Substitutions in a nanobody against an Spx/MgsR family regulator

The target is an Spx/MgsR family transcriptional regulator from Zoogloeaceae.

Target sequence: MPTTIHGIRNCDTMKKTFAWFDGAGVAYQLHDYKKAGVDAATLARWCEKLGWEALVNKRGTTWRRLPPEQQAIADTAAAIALMQAQPSLIRRPVVEFADGGLVVGLDTEAFERHNRGRAQPPAGTPDTPR

Starting nanobody, numbered sequentially rather than by an antibody scheme: QVQLVESGGGLVQVGGSLRLSCVVSGSIGKYYVMGWYRQAPGKRREMVADILSEDVTLYAGSVKGRFTISRDNAKKTSYLQMNNVKPEDTGVYYCRLVSGRIYWGQGTQVTVSS

In silico complex, binder last:
């Protein structure tokens, strides 16, 4: 399975994430939350590995517009229901590596650890697009 | 107005089986989660099972392999099949619905006897 980058295409953090992977010469597929959302099976898998707290984006206008009772997320099942209903509440990027690693946010040190052995050495490798 | 109606509770012998049902009435969103929770005397209410879609389920470790949650989306109904029940399964079983808000049923008593 190739690396999958999950998120919203037209956001600054996502553009920086793409630039990192392009510069590292690592092939990836994009899963755009706005086009497809994230299904319950995928969210359950992510929550099992990371906890729902690592996945919910509480910094945007979508979060601020929620009624208080929806902001009081009781458990994983409630978090998944909320994230399915409103995909913009899912943090971005979520990077799912071929080795099974799962990283939330623009964490280039973690990206390096999970891509070790996949990227070509930099000699003769094309530079990241600018 | 959303209401949850539980049925199927009662007395069951150790090692036996029982099936609980919960029907949702009222209007709910496209994405919803149903679940079963239980409370024994003197204990906190605990998760037994959640069903996030027809194929995505979560179970408490103490019931995994013995209980099966399922749902019928057309009927807005969840089921809890309880097999090989044990004394520690005794308690009040509550249906839970998460659809924008959290809704609870009134509970149904399950009593496991020897």
């Amino acid at each position: 399975m190739p690396t999958t980058i999950h998120g919203i295409r037209n956001c600054d953090t996502m553009k920086k994430t793409f630039a990192w992977f392009d510069g590292a010469g690592v092939a990836y597929q994009l899963h755009d939350y706005k086009k497809a959302g994230v299904d319950a099976a995928t969210l359950a898998r992510w929550c099992e590995k990371l906890g729902w707290e690592a996945l919910v984006n509480k910094r945007g206008t979508t979060w601020r517009r929620l009624p208080p009772e929806q902001q009081a997320i009781a458990d994983t099942a409630a978090a998944i229901a909320l994230m399915q209903a409103q995909p913009s509440l899912i943090r971005r990027p979520v990077v799912e590596f071929a080795d099974g690693g799962l990283v939330v946010g623009l964490d280039t040190e973690a990206f390096e650890r999970h891509n070790r052995g996949r990227a070509q050495p930099p000699a003769g490798t094309p530079d990241t697009p600018r | 107005q959303v209401q949850l109606v539980e049925s199927g509770g009662g007395l069951v012998q150790v090692g036996g089986s029982l099936r609980l049902s919960c029907v949702v009435s009222g209007s709910i969103g496209k994405y919803y989660v149903m679940g079963w929770y239980r409370q024994a005397p003197g204990k906190r209410r605990e998760m037994v099972a959640d069903i996030l879609s027809e194929d995505v389920t979560l179970y408490a470790g103490s019931v995994k392999g013995r209980f099966t949650i399922s749902r019928d989306n057309a009927k807005k109904t969840s089921y809890l099949q309880m097999n090989n029940v044990k004394p520690e399964d005794t308690g009040v079983y509550y249906c839970r619905l998460v659809s924008g808000r959290i809704y609870w049923g009134q509970g149904t008593q399950v009593t496991v006897s020897s």

All structures and outcomes here are computed predictions, and none has been tested by experiment.

The first mutant carries R101→H in the binder's CDR3, where arginine lies against target E69 and forms a salt bridge with it. The substitution is predicted to weaken binding, so the starting design remains the reference, the best design so far. H101 still contacts E69 and hydrogen-bonds to it, but a shorter, mostly neutral side chain is probably a poorer partner for the carboxylate.

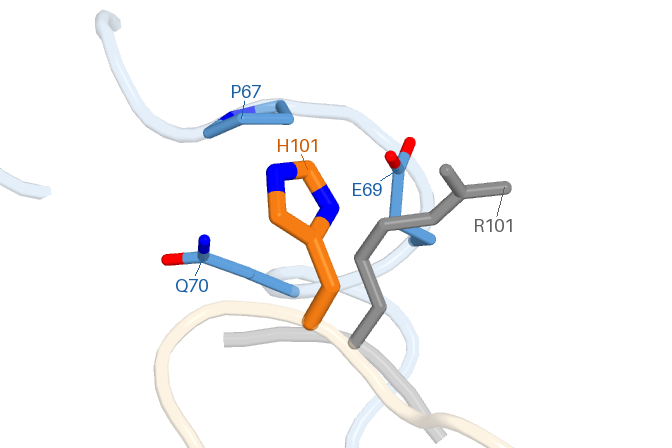
R101→H near target P67, E69 and Q70, with the old side chain in gray, the new one in orange and target residues in blue. Here and below, any dashes link polar atoms that lie close in one sampled model; the discussion ignores those that don't recur across predictions.

D50→E and L52→K change two CDR2 residues that rest on target A77 and I80, respectively. Relative to the reference, predicted binding deteriorates sharply, and both are dropped. The mutant has no reliable pose from which to read contacts. A longer acid and a new positive charge may suit this nonpolar patch badly, though their effects cannot be separated.

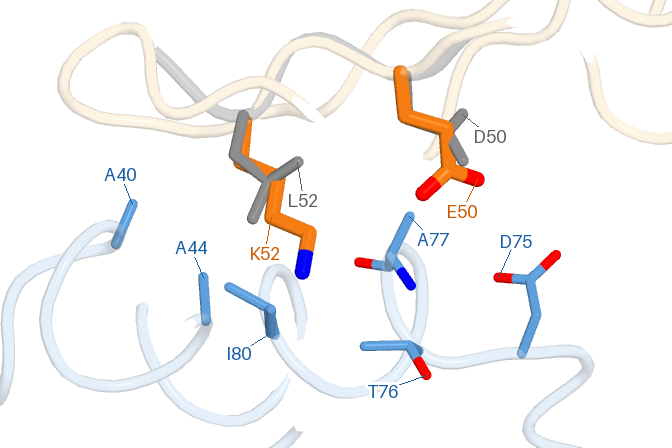
D50→E and L52→K laid onto the earlier design's pose, with target A40, A44, D75, T76, A77 and I80.

R101→K puts another basic residue in place of the arginine paired with target E69. This mutant's modelled grip is about as tight as before, and the reference stays. K101 only grazes E69. Given the histidine result, a positive charge nearby may matter more than a closely formed salt bridge.

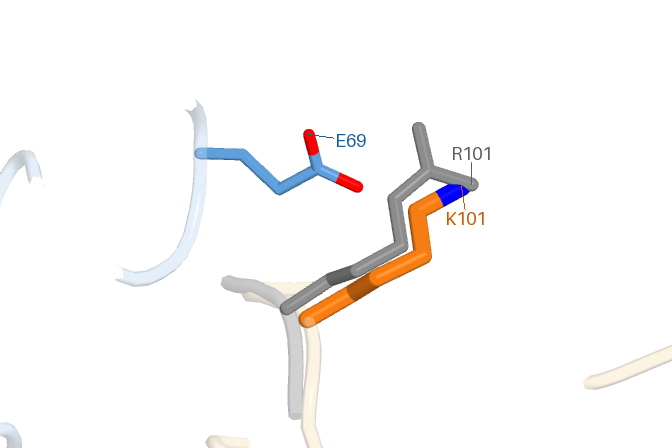
R101→K beside target E69.

G100→L and I102→Y come together in CDR3. The G100 backbone hydrogen-bonds to target Q70, while I102 makes only marginal contact with target A74. The pair is a probable improvement in computed binding and becomes the reference. L100 keeps the backbone bond and leans on Q70. Y102 covers target A74 and A78 and hydrogen-bonds to the A74 backbone, while binder R101 loses its salt bridge to E69. Small alanines plausibly let a tyrosine lie close and reach the main chain, but this mutant alone cannot assign the credit.

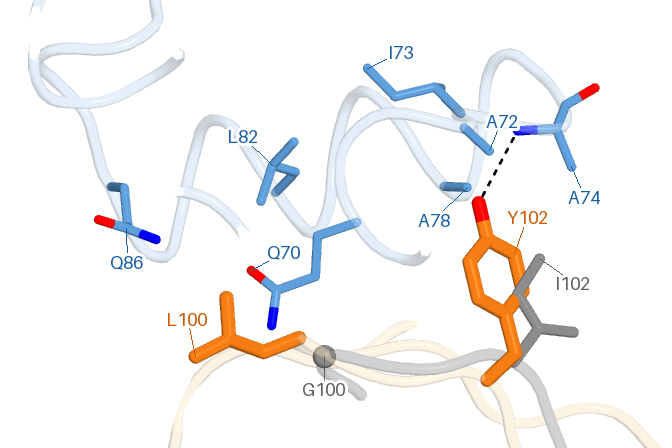
G100→L and I102→Y with target Q70, A72, I73, A74, A78, L82 and Q86.

L52→F and S53→A alter CDR2, where leucine contacts target I80 and serine just brushes target A40. Predicted binding is stronger than that of the reference, and both substitutions are carried forward. F52 spans target A40, A77 and I80, whereas A53 has no lasting contact. Binder E54 gains hydrogen bonds to target Q84 and the A40 backbone, R101 settles against E69, and binder D50 no longer sits close to the like-charged target D75. Contacts from binder V33 to A81 and from the L100 side chain to Q70 are lost. The broader ring may fill the nonpolar patch better, although either substitution could drive the surrounding changes.

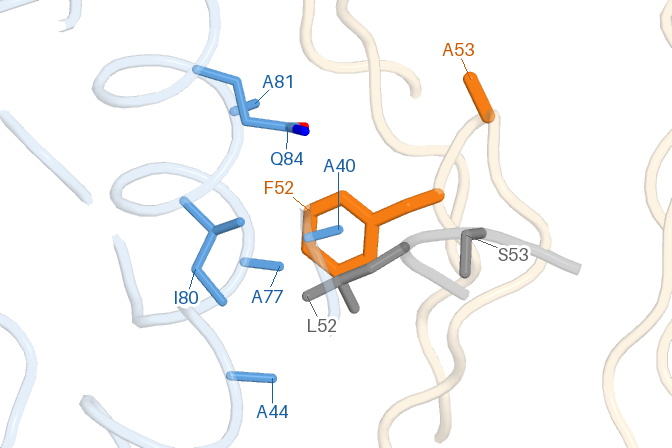
L52→F and S53→A with target A40, A44, A77, I80, A81 and Q84.

F52→L and Y102→V replace two aromatic residues. In the reference, F52 covers target A40, A77 and I80. Y102 lies against target E69, A74 and A78, bonds through its own backbone to E69, and hydrogen-bonds to the A74 backbone. Together the substitutions greatly weaken modelled binding, and neither is kept. L52 reaches the same residues as phenylalanine, but V102 has no stable contact, which points to position 102 as the likelier cause.

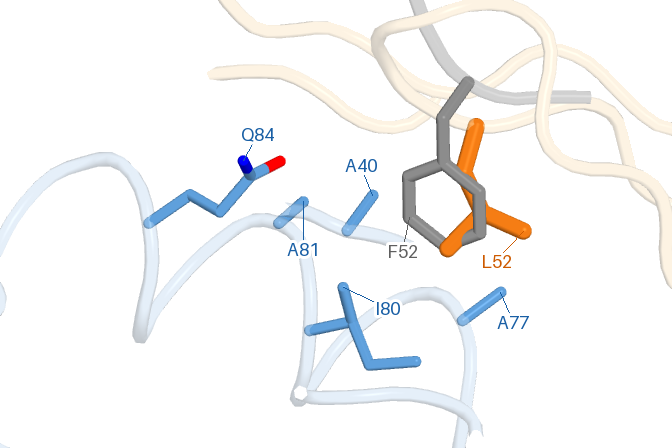
F52→L with target A40, A77, I80, A81 and Q84.

Y31→S shortens a CDR1 residue whose ring rests on target Q84 and A85. Against the reference, predicted binding falls steeply, so Y31 stays. Serine does not engage the target consistently. Binder V33 also leaves A77, R101 leaves E69, and Y102 loses its backbone bond to E69. The ring appears both to cover this helical surface and to steady the pose for the other loops.

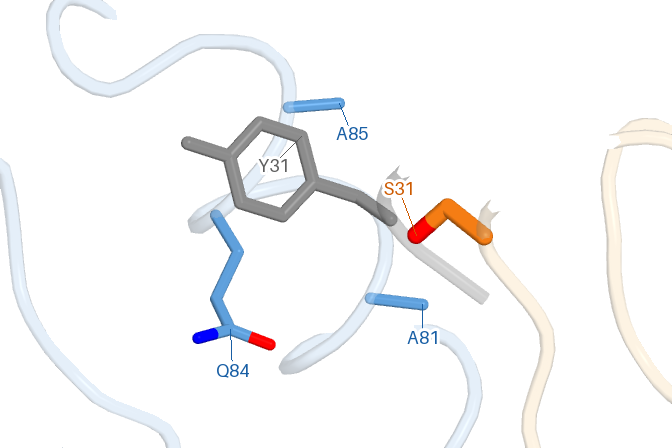
Y31→S beside target A81, Q84 and A85.

Y102→W enlarges the CDR3 ring that sits on target E69, A74 and A78. The mutant's computed grip is far looser than before, and it is set aside. W102 contacts target I73, A74 and A78 but makes neither of the tyrosine's hydrogen bonds, and binder E54 loses its bond to the A40 backbone. More aromatic surface apparently cannot replace well-placed polar contacts.

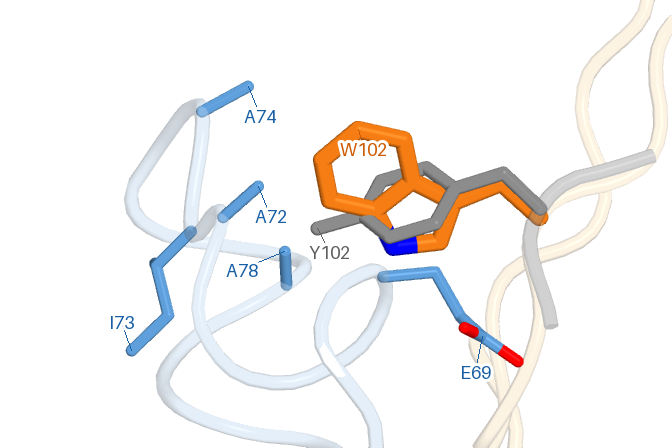
Y102→W with target E69, A72, I73, A74 and A78.

D50→N in CDR2 and R96→L in CDR3 each remove a charge. D50 touches target A77, and R96 forms a salt bridge with target D75. The prediction is a large impairment of binding, leaving the reference unchanged. N50 still touches A77, while L96 finds no steady partner. Binder Y32 moves onto target A81, Q84 and A85 as Y31 loses its contacts, and V33 leaves A77. The missing salt bridge is the likeliest cause, though D50→N may contribute.

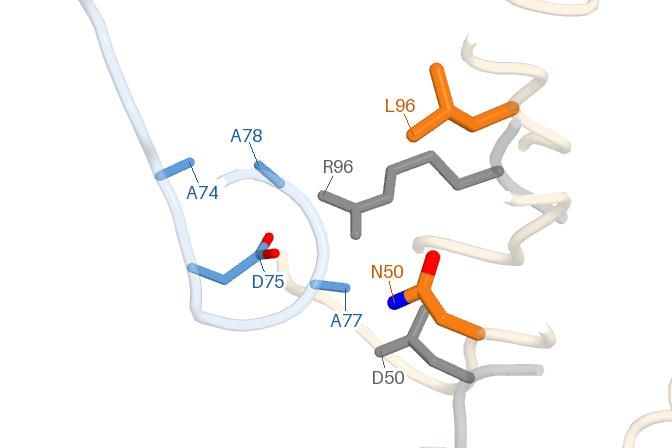
D50→N and R96→L with target A74, D75, A77 and A78.

F52→Y adds a hydroxyl to the ring on target A40, A77 and I80, and Y102→W replaces the ring on target E69, A74 and A78. Modelled binding is much weaker than that of the reference, and the pair is dropped. Y52 keeps A40 and I80 but loses A77. W102 shifts to target E69 and Q70 without the tyrosine's hydrogen bonds. Binder L100 gains contact with A85, while E54 and V56 lose interactions with A40 and R101 leaves E69. Since tryptophan alone is already very costly in the model, the effect of Y52 remains unclear.

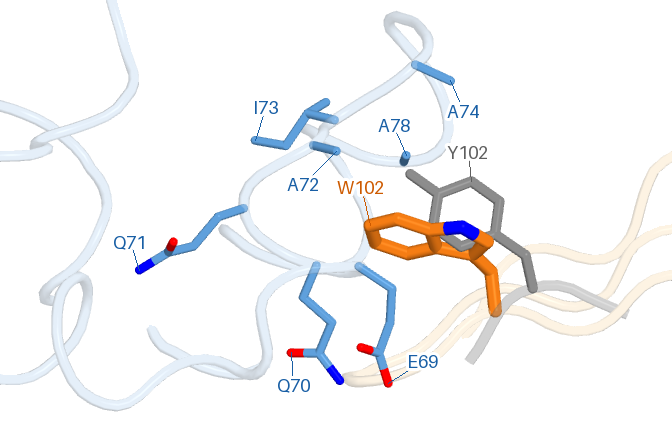
Y102→W with target E69, Q70, Q71, A72, I73, A74 and A78.

Y102→F removes only the hydroxyl from the tyrosine that hydrogen-bonds to the backbone of target A74. This substitution is predicted to weaken binding greatly and is not kept. F102 retains only the contact with A78, and binder R101 comes away from E69. The hydroxyl probably anchors the ring, and with it this stretch of CDR3.

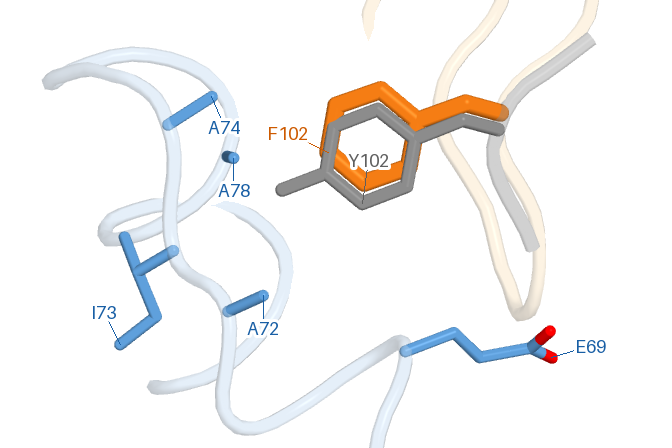
Y102→F with target E69, A72, I73, A74 and A78.

Y102→D puts a short acid where the ring meets target E69, A74 and A78. Relative to the reference, computed binding deteriorates severely, and tyrosine stays. D102 makes no persistent contact. The hydrogen bond from framework Y37 to target D75 also disappears, as do the contacts of binder D50 with A77 and V56 with A40. Aspartate lacks the ring's reach and hydrogen-bond donor, and the target's acidic E69 and D75 may repel it.

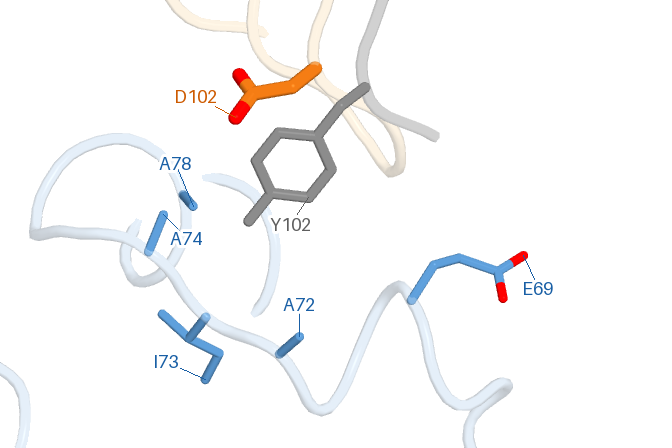
Y102→D with target E69, A72, I73, A74 and A78.

Y31→H in CDR1 is paired with E54→F in CDR2. Y31 lies on target Q84 and A85, and E54 hydrogen-bonds to Q84 and the backbone of target A40. The predicted grip is much looser than before, so the reference stands. No dependable pose emerges to explain the loss. Both substitutions disturb partners of Q84, and phenylalanine cannot make glutamate's side-chain hydrogen bonds, but either change could be responsible.

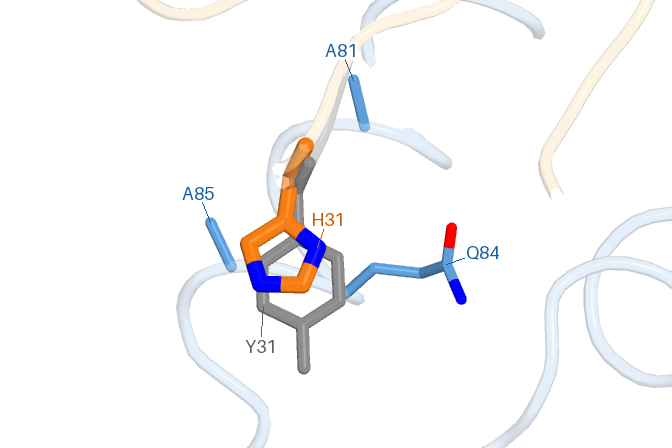
Y31→H beside target A81, Q84 and A85.

L100→G restores the starting residue at a CDR3 position whose backbone hydrogen-bonds to target Q70. It is a probable improvement in modelled binding, and this mutant becomes the reference. G100 makes the same bond, so the contacts do not explain the gain. The leucine side chain no longer rests on Q70 before the change, and glycine may let the loop bend more comfortably. The result also suggests that Y102 supplies the benefit of the earlier G100→L and I102→Y pair.

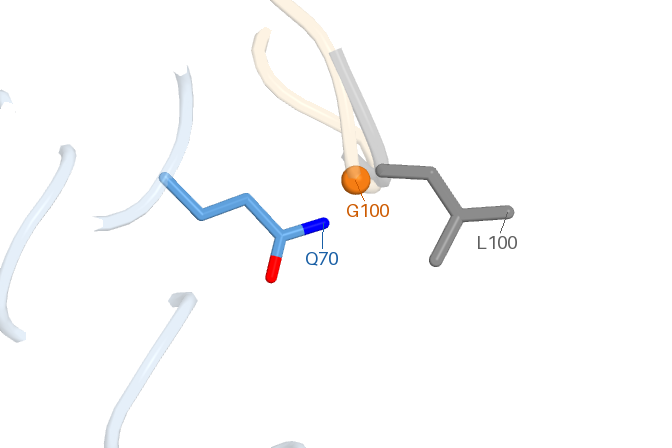
L100→G beside target Q70.

R96→V puts a small nonpolar residue in place of the CDR3 arginine that pairs with target D75. The substitution weakens predicted binding by a wide margin and is discarded. The mutant cannot be placed on the target with confidence. Valine, like the leucine tried earlier, has neither the length nor the charge to pair with D75, which supports the salt bridge as an anchor.

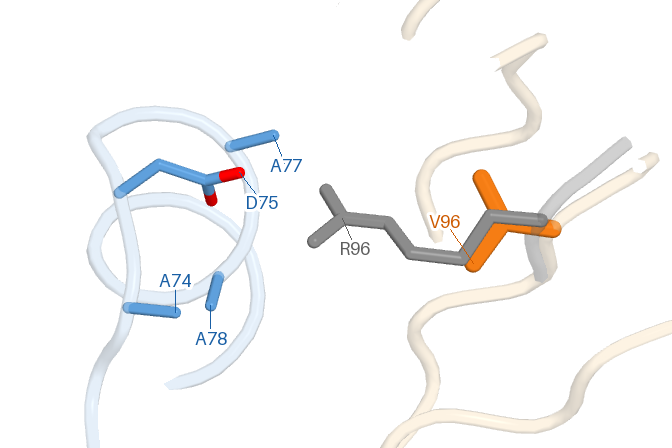
R96→V with target A74, D75, A77 and A78.

G100→R and Y102→V change the glycine bonded to target Q70 and the tyrosine lying on target E69, A74 and A78. Computed binding is far weaker than that of the reference, and neither is retained. R100 preserves the backbone bond, while V102 again has no settled contact. Loss of the tyrosine probably dominates, though a cost from arginine cannot be excluded.

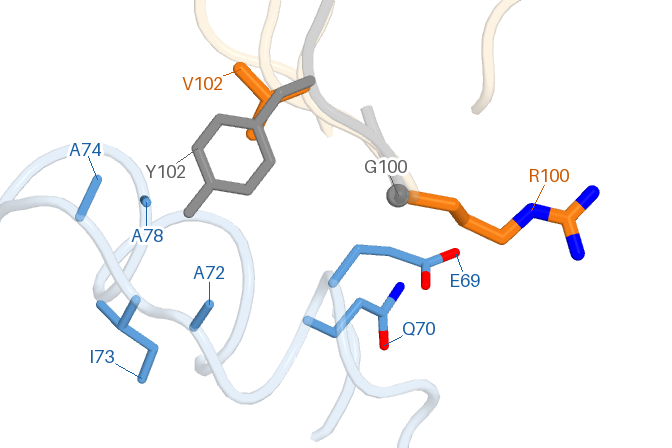
G100→R and Y102→V with target E69, Q70, A72, I73, A74 and A78.

The best design overall carries L52→F, S53→A and I102→Y, with position 100 back to glycine. It is predicted to bind far better than the starting nanobody, and its interface is modelled with confidence.

Final sequence: QVQLVESGGGLVQVGGSLRLSCVVSGSIGKYYVMGWYRQAPGKRREMVADIFAEDVTLYAGSVKGRFTISRDNAKKTSYLQMNNVKPEDTGVYYCRLVSGRYYWGQGTQVTVSS

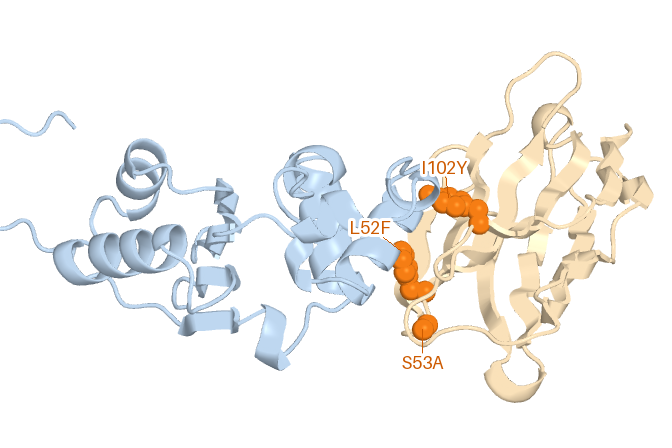
The whole final complex, with the target in pale blue, the binder in pale orange and the side chains that differ from the start as orange spheres.

The predictions favor a binder that lays aromatic rings on the target's alanine-rich helices and makes well-placed polar contacts from E69 to D75. The clearest preferences are tyrosine at binder position 102, with its ring on A74 and A78 and its hydroxyl at the A74 backbone, arginine at 96 opposite D75, and tyrosine at 31 over Q84 and A85. Position 52 appears to suit a nonpolar side chain against A40, A77 and I80, with phenylalanine favored in combination with A53. Position 100 bonds to Q70 through its backbone and does better as glycine than as leucine, while 101 accepts arginine or lysine near E69. Binder Y37 and E54 add hydrogen bonds, and V33, D50, V56, L58 and V98 add packing, though none is tested alone.

The predictions argue against replacing Y102, even with another aromatic residue, and against shrinking Y31, making position 96 nonpolar or putting histidine at 101. They also disfavor the combinations of E50 with K52 and of H31 with F54.